# Side-chain replacements in a nanobody against ComE operon protein 2

The target was bacterial ComE operon protein 2, or possibly a single domain of it. The site comprised a helical face, the exposed edge of a neighbouring β-strand, adjoining loops and part of the N-terminal helix.

Target sequence: MERISWNQYFMAQSHLLALRSTCERLAVGATIVRDKRIIAGGYNGSIAGDVHCADVGCYVIDHHCVRTIHAEMNAILQCAKFGAPTADAEIYVTHFPCLHCCKAIIQAGIRTVYYAKRL

Starting nanobody: QVQLQESGGGLVQAGGSLRLSCAASGSSSGVPFEGWYRQAPGKEREFVAGIMWGGGADYADSVKGRFTISRDNAKNTVYLQMNSLKPEDTAVYYCAVLGEEDVDDDPDFDKMKVYWGQGTQVTVSS

Predicted starting complex, target first:
Amino acid sequence: MERISWNQYFMAQSHLLALRSTCERLAVGATIVRDKRIIAGGYNGSIAGDVHCADVGCYVIDHHCVRTIHAEMNAILQCAKFGAPTADAEIYVTHFPCLHCCKAIIQAGIRTVYYAKRL
Amino acid sequence: QVQLQESGGGLVQAGGSLRLSCAASGSSSGVPFEGWYRQAPGKEREFVAGIMWGGGADYADSVKGRFTISRDNAKNTVYLQMNSLKPEDTAVYYCAVLGEEDVDDDPDFDKMKVYWGQGTQVTVSS
Repeated sequence: MERISWNQYFMAQSHLLALRSTCERLAVGATIVRDKRIIAGGYNGSIAGDVHCADVGCYVIDHHCVRTIHAEMNAILQCAKFGAPTADAEIYVTHFPCLHCCKAIIQAGIRTVYYAKRL
Repeated sequence: QVQLQESGGGLVQAGGSLRLSCAASGSSSGVPFEGWYRQAPGKEREFVAGIMWGGGADYADSVKGRFTISRDNAKNTVYLQMNSLKPEDTAVYYCAVLGEEDVDDDPDFDKMKVYWGQGTQVTVSS
């Protein structure tokens, strides 16, 4: 069996996370990596303790569900909650990040973004 | 590698206008996101405005209605038109981009890197 590359490995982890998504419109997964170590992961879903879009439907403003937090943001927030630095890290996301996630990725000091779907 | 050239900073009286430019060049195949951030003395760098290659734009609440971000695809340049300037807009303004790069070992996904400009000073006198 051929060894998969690091990039293939980390993107596969993000695809697995996407399988946990509660968003009916699009399942997205994200993995944050530093020094070849996964330091956080996330999928798009409701904030902790809130209802899920799959249970009550999406609340959409400007073509986005505002009831859910994007996978990228959830992964960044996990780093903040558990004390893992994001500066100079890499993020692997299953879909092209939206504008708001691009802002957060840059602000968090993440240097590299890998994404699987261009559309 | 993407290289950024910022211009248009300077000294202006309150109520005046400035237009910042950020020209991107290099071997990158595209620039899906470009934004402006600013850092005042003693403060953290903050988001000002950003634009996606498809034209969607967003602004910090403190600049909405006064600043407009736009892009010229022919020149690969993003502009920040800054009107009704206030002393609190005084800062070093940085251009930041997500620049696309080739991924040598996997044809099924793409890579972007964050590039920063060197910064341009904007000073608004009262």

Residues are numbered sequentially along each chain, not by an antibody convention. All structures and effects described here are computational predictions, and none was tested experimentally.

In the starting complex, CDR3 ran along the target strand, with binder Asp110, Met112 and Val114 forming backbone hydrogen bonds to target Tyr115, Val113 and Arg111, respectively. CDR1, CDR2 and framework residues covered target Phe96 and the helix from Leu99 to Gln107. Each variant was built on and compared with the reference, the best design so far, which was initially the starting nanobody. All replacements were in the binder.

## Met112→Leu

Met112→Leu in CDR3 was predicted to be neutral. Leucine kept the backbone bond and the packing against target Phe96, Val113 and Tyr115, but no longer reached Pro97. A shorter hydrophobic side chain appeared adequate for this patch, and the reference was unchanged.

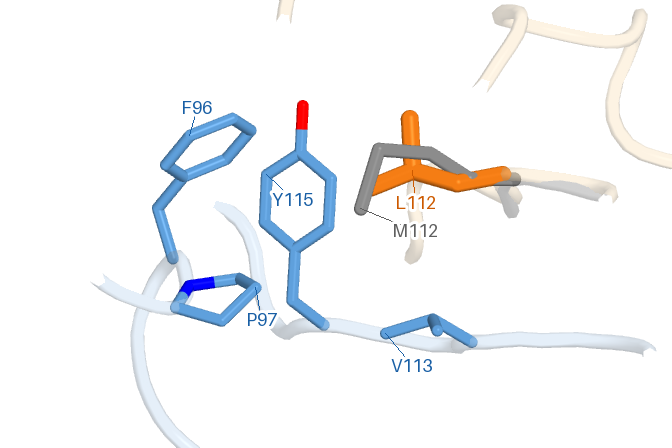
Met112→Leu, with the old side chain in gray, the new one in orange, and target Phe96, Pro97, Val113 and Tyr115 in blue. In every panel, a dashed line is a polar contact in that particular model; the description keeps to bonds found in a majority of the models.

## Lys111→Ile

Lys111→Ile in CDR3 scored about level with the reference and was not adopted. Lysine had rested against target Thr112 and Tyr114, whereas isoleucine touched only Tyr114. The positive charge therefore seemed dispensable when an aliphatic side chain remained.

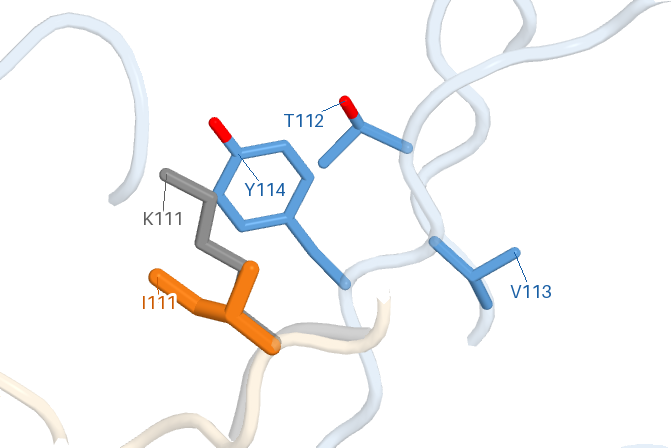
Lys111→Ile beside target Thr112, Val113 and Tyr114.

## Val114→Ile

Val114→Ile in CDR3 caused a large predicted loss and was discarded. Like valine, isoleucine contacted target Ile106 and Arg111 and bonded to the Arg111 backbone. These contacts did not explain the loss, although there may have been little room for an extra carbon.

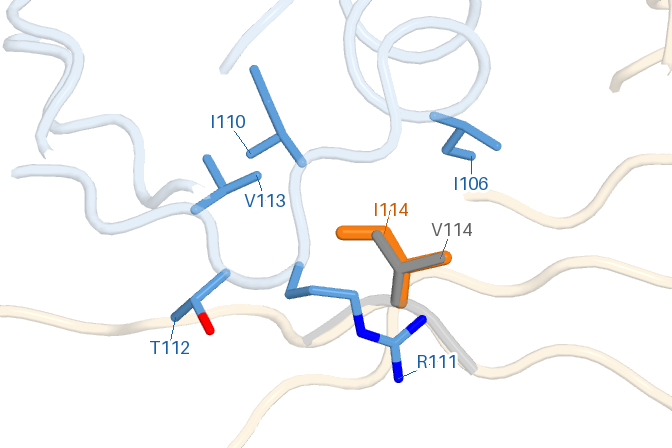
Val114→Ile among target Ile106, Ile110, Arg111 and Val113.

## Asp110→Ile and Val114→Phe

With Asp110→Ile and Val114→Phe together in CDR3, predicted affinity fell sharply, and neither was kept. Both backbone bonds survived. Isoleucine added packing against target Lys117, while phenylalanine exchanged packing against target Arg111 for Ile105.

In the binder framework, Tyr37 and Arg45 lost their hydrogen bonds to target Lys103 and Gln107. The bulky ring may have shifted the nanobody against the helix, but the two replacements were not separated.

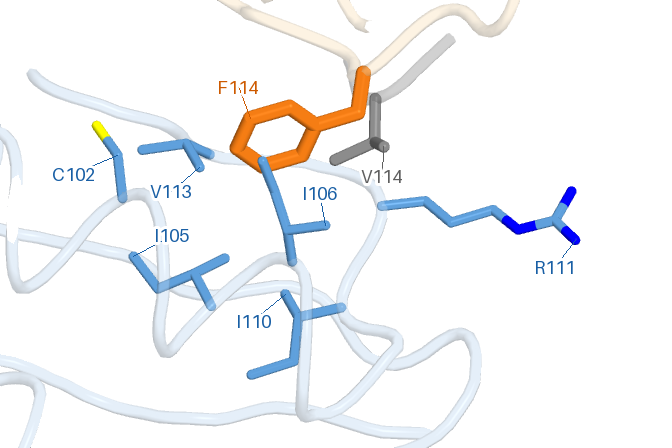
Val114→Phe with target Cys102, Ile105, Ile106 and Arg111.

## Phe109→Leu

Predicted affinity was essentially unchanged by Phe109→Leu in CDR3, so the reference stood. The ring had spanned target Asn7 and Met11 on the N-terminal helix and Tyr114 and Ala116 on the strand, whereas leucine kept only the helix contacts. New interactions with target Lys117, including a backbone bond from binder Asp108 and a salt bridge from Asp110, may have compensated.

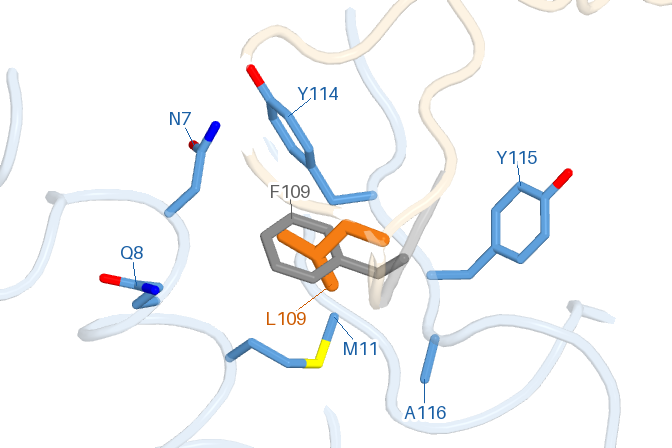
Phe109→Leu near target Asn7, Met11, Tyr114 and Ala116.

## Lys111→Asn

Lys111→Asn scored far below the reference and was dropped. Asparagine retained contact with target Tyr114 and lost Thr112, just as the tolerated isoleucine had, so the missing contact alone could not account for the result. A short polar amide was plausibly a poorer partner for the tyrosine ring than isoleucine or the hydrocarbon stem of lysine.

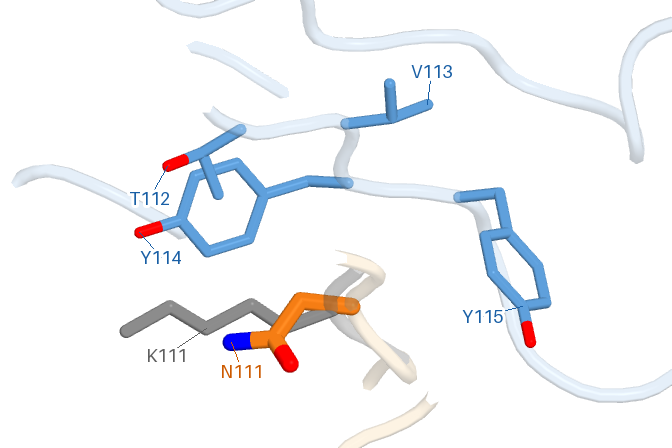
Lys111→Asn alongside target Thr112 through Tyr115.

## Leu98→Asn

Leu98→Asn, near the start of CDR3, was predicted to be strongly deleterious and was rejected. Leucine had lain against target Cys102, but the variant could not be placed reliably on the target, leaving its contacts unknown. Introducing an amide into a nonpolar environment was one possible cause.

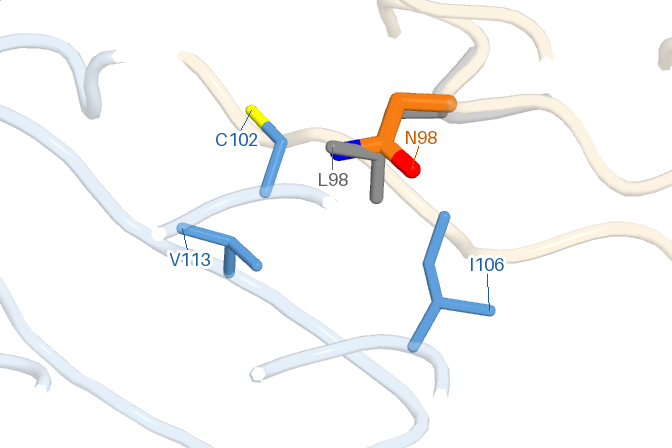
Leu98→Asn with target Cys102, Ile106 and Val113.

## Asp58→Glu and Ala96→Met

Combining Asp58→Glu in CDR2 with Ala96→Met at the base of CDR3 gave much lower predicted affinity, and both were discarded. Glutamate preserved the contact with target Leu99 and the salt bridge to Lys103, adding packing against that lysine. Methionine pressed against target Ile106, which alanine had only grazed.

However, binder Tyr37 lost its hydrogen bond to the target Lys103 backbone, and binder Met52 left target Cys102. Added bulk from either replacement may have disturbed the fit along the helix.

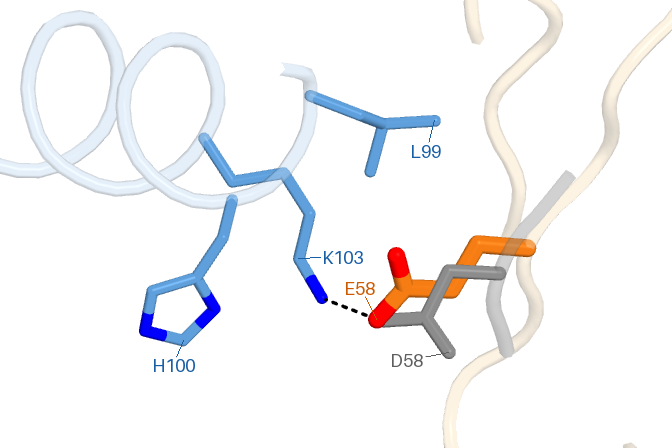
Asp58→Glu beside target Leu99, His100 and Lys103.

## Lys111→Tyr

Lys111→Tyr produced a predicted loss, and lysine was retained. Tyrosine touched the same target residues, Thr112 and Tyr114, so the contacts offered no explanation. A rigid ring may have fitted this surface less well than an aliphatic chain.

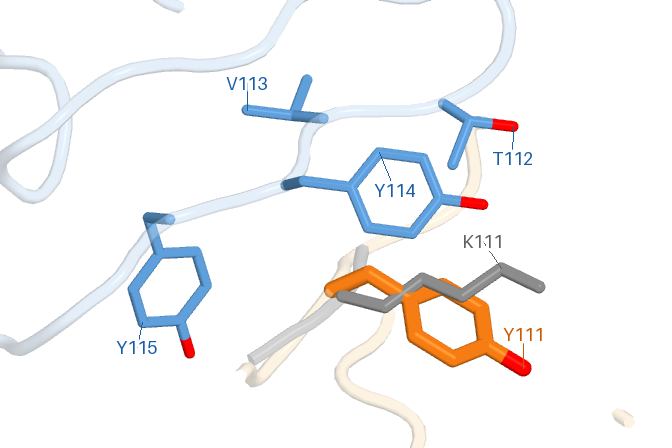
Lys111→Tyr next to target Thr112 and Tyr114.

## Ala57→Thr and Asp105→Ser

The pairing of Ala57→Thr in CDR2 with Asp105→Ser in CDR3 was predicted to be neutral and was not carried forward. Threonine, like alanine, made only glancing contact with target Leu99. Serine gave up the aspartate's hydrogen bond to target Asn7 and found no consistent partner, suggesting that this bond contributed little.

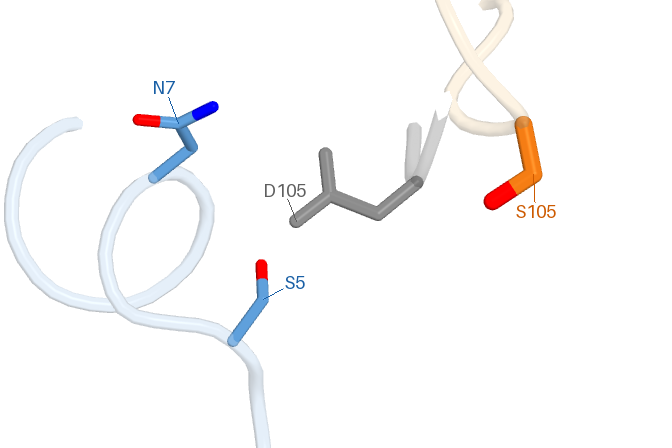
Asp105→Ser near target Ser5 and Asn7.

## Phe109→Asn and Asp110→Leu

The variant carrying Phe109→Asn and Asp110→Leu scored on a par with the reference, which remained in place. Of the ring's contacts, asparagine kept only target Met11. Leucine maintained the interactions with target Tyr115 and also reached Lys117, which gained hydrogen bonds from the backbone of binder Pro107 and Asp108. These additions may have offset the lost aromatic packing.

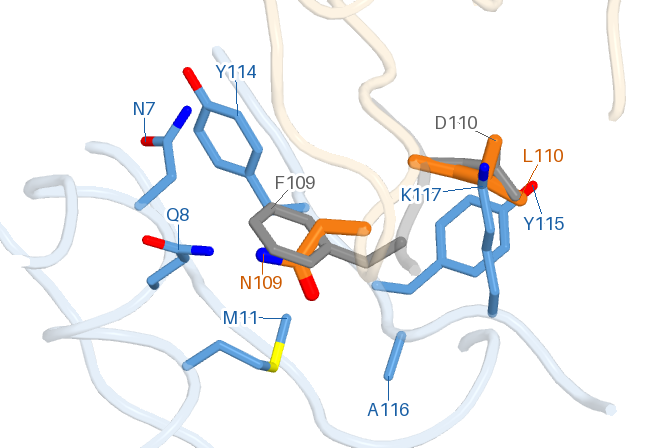
Phe109→Asn and Asp110→Leu with target Met11, Tyr114, Tyr115 and Lys117.

## Lys111→Phe

Predicted affinity was lower with Lys111→Phe, and the variant was set aside. Contacts with target Thr112 and Tyr114 persisted, as they had with tyrosine. The similar outcomes pointed to the aromatic ring, rather than the tyrosine hydroxyl, as the likely liability.

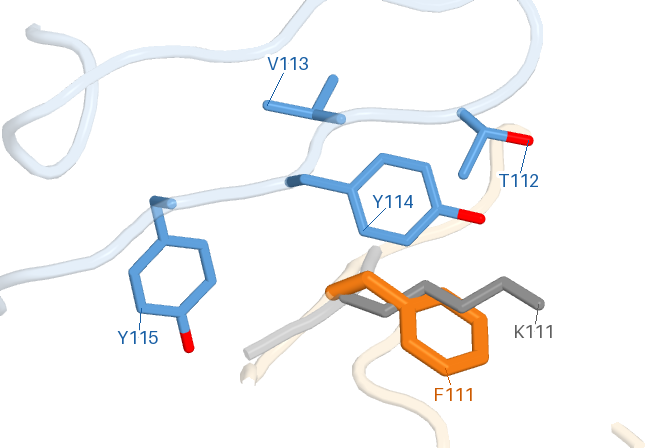
Lys111→Phe opposite target Thr112 through Tyr115.

## Asp110→Gly

Asp110→Gly yielded a predicted gain and became the new reference. Glycine gave up packing against target Tyr115 but preserved the backbone bond to it, while binder Phe109 traded contact with target Tyr114 for Gln8. The contacts did not readily explain the gain. Greater backbone freedom, or removal of a carboxylate that is costly to desolvate, may have eased pairing with the strand.

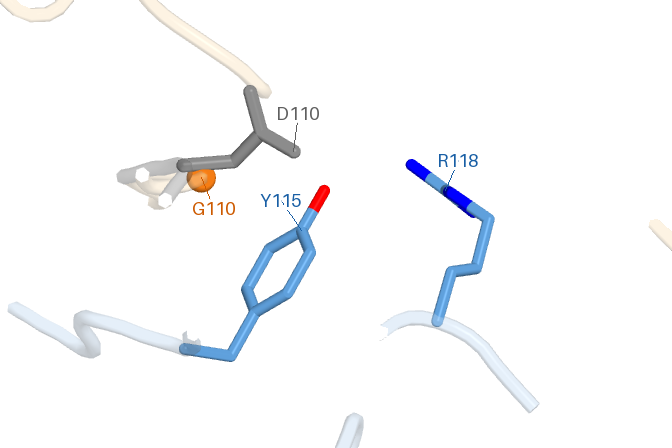
Asp110→Gly beside target Tyr115 and Arg118.

## Glu34→Met and Phe109→Ile

When Glu34→Met in CDR1 and Phe109→Ile in CDR3 were added to the Gly110 reference, predicted affinity rose, and both were carried forward. Isoleucine kept contact with target Asn7 and Met11, lost Gln8 and Ala116, and picked up Tyr114. Binder Asp108 gained a backbone bond to target Lys117, although binder Phe33 lost a contact with target Lys103, and binder Glu100 a salt bridge with target Arg118.

Neither side chain at position 34 engaged the target consistently. Methionine might have acted indirectly by removing a charge, and β-branched isoleucine might have favored an extended backbone, but the gain could not be assigned to either.

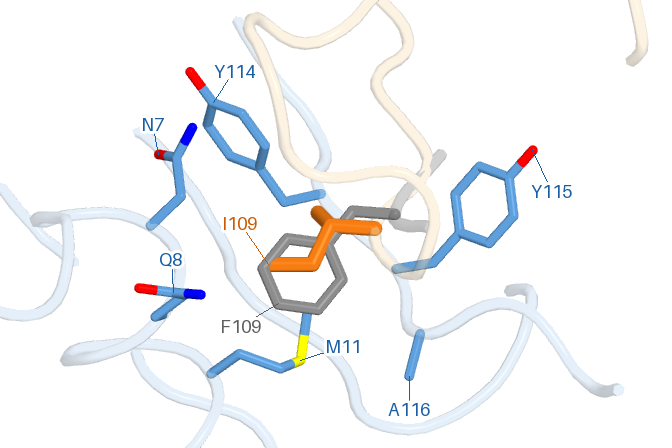
Phe109→Ile among target Asn7, Gln8, Met11, Tyr114 and Ala116.

## Asp108→Glu

Asp108→Glu in CDR3 left predicted affinity about the same as that of the updated reference and was not adopted. Both residues bonded to target Lys117 through the backbone, which probably made side-chain length unimportant.

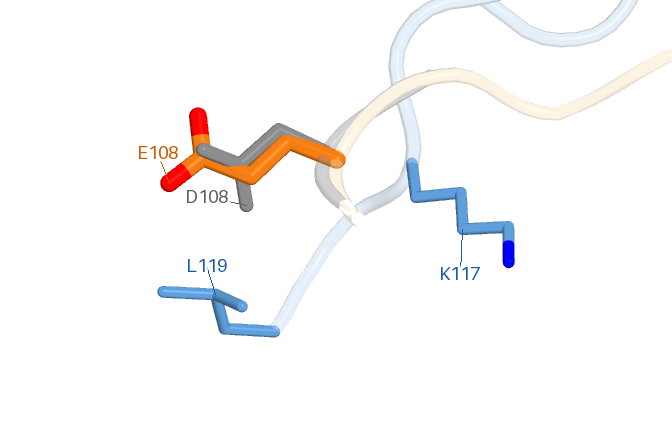
Asp108→Glu near target Lys117 and Leu119.

## Final design: Glu34→Met, Phe109→Ile and Asp110→Gly

The best design carried these three replacements. It scored far above the starting nanobody, and its interface was modelled with confidence.

Final nanobody: QVQLQESGGGLVQAGGSLRLSCAASGSSSGVPFMGWYRQAPGKEREFVAGIMWGGGADYADSVKGRFTISRDNAKNTVYLQMNSLKPEDTAVYYCAVLGEEDVDDDPDIGKMKVYWGQGTQVTVSS

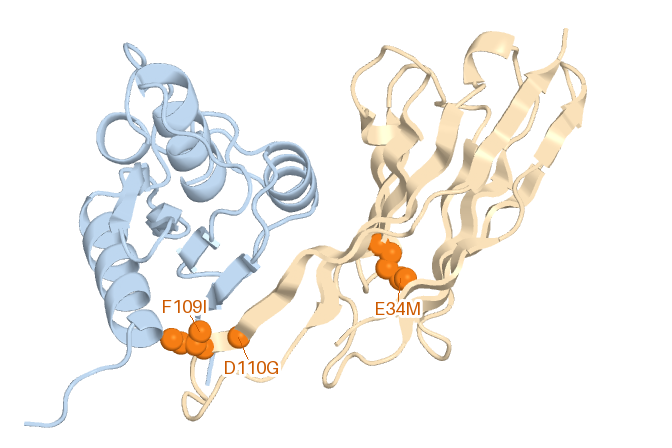
The final complex, with the target in pale blue, the binder in pale orange and the side chains that differ from the start as orange spheres.

## What the predictions favored

The predictions favored a CDR3 paired with the target's strand edge, with backbone bonds from binder positions 108, 110, 112 and 114 to target Lys117, Tyr115, Val113 and Arg111. Along this binder segment, glycine was preferred at 110, lysine or isoleucine suited 111, methionine or leucine suited 112, and valine did best at 114. Position 109 was more permissive, with every side chain tried there touching target Met11. The best design combined isoleucine at 109 with methionine at 34.

On the helical face, binder Phe33, Tyr37, Met52, Leu98 and Trp116 supplied nonpolar cover for target Leu99, Cys102 and Ile106, while binder Asp58 paired with target Lys103. Of these, only Leu98 was replaced on its own, so the importance of the others was inferred from the structure.

The predictions disfavored asparagine at binder positions 98 and 111, aromatic rings at 111, and extra bulk facing target Ile106, where even Val114→Ile brought a large predicted loss.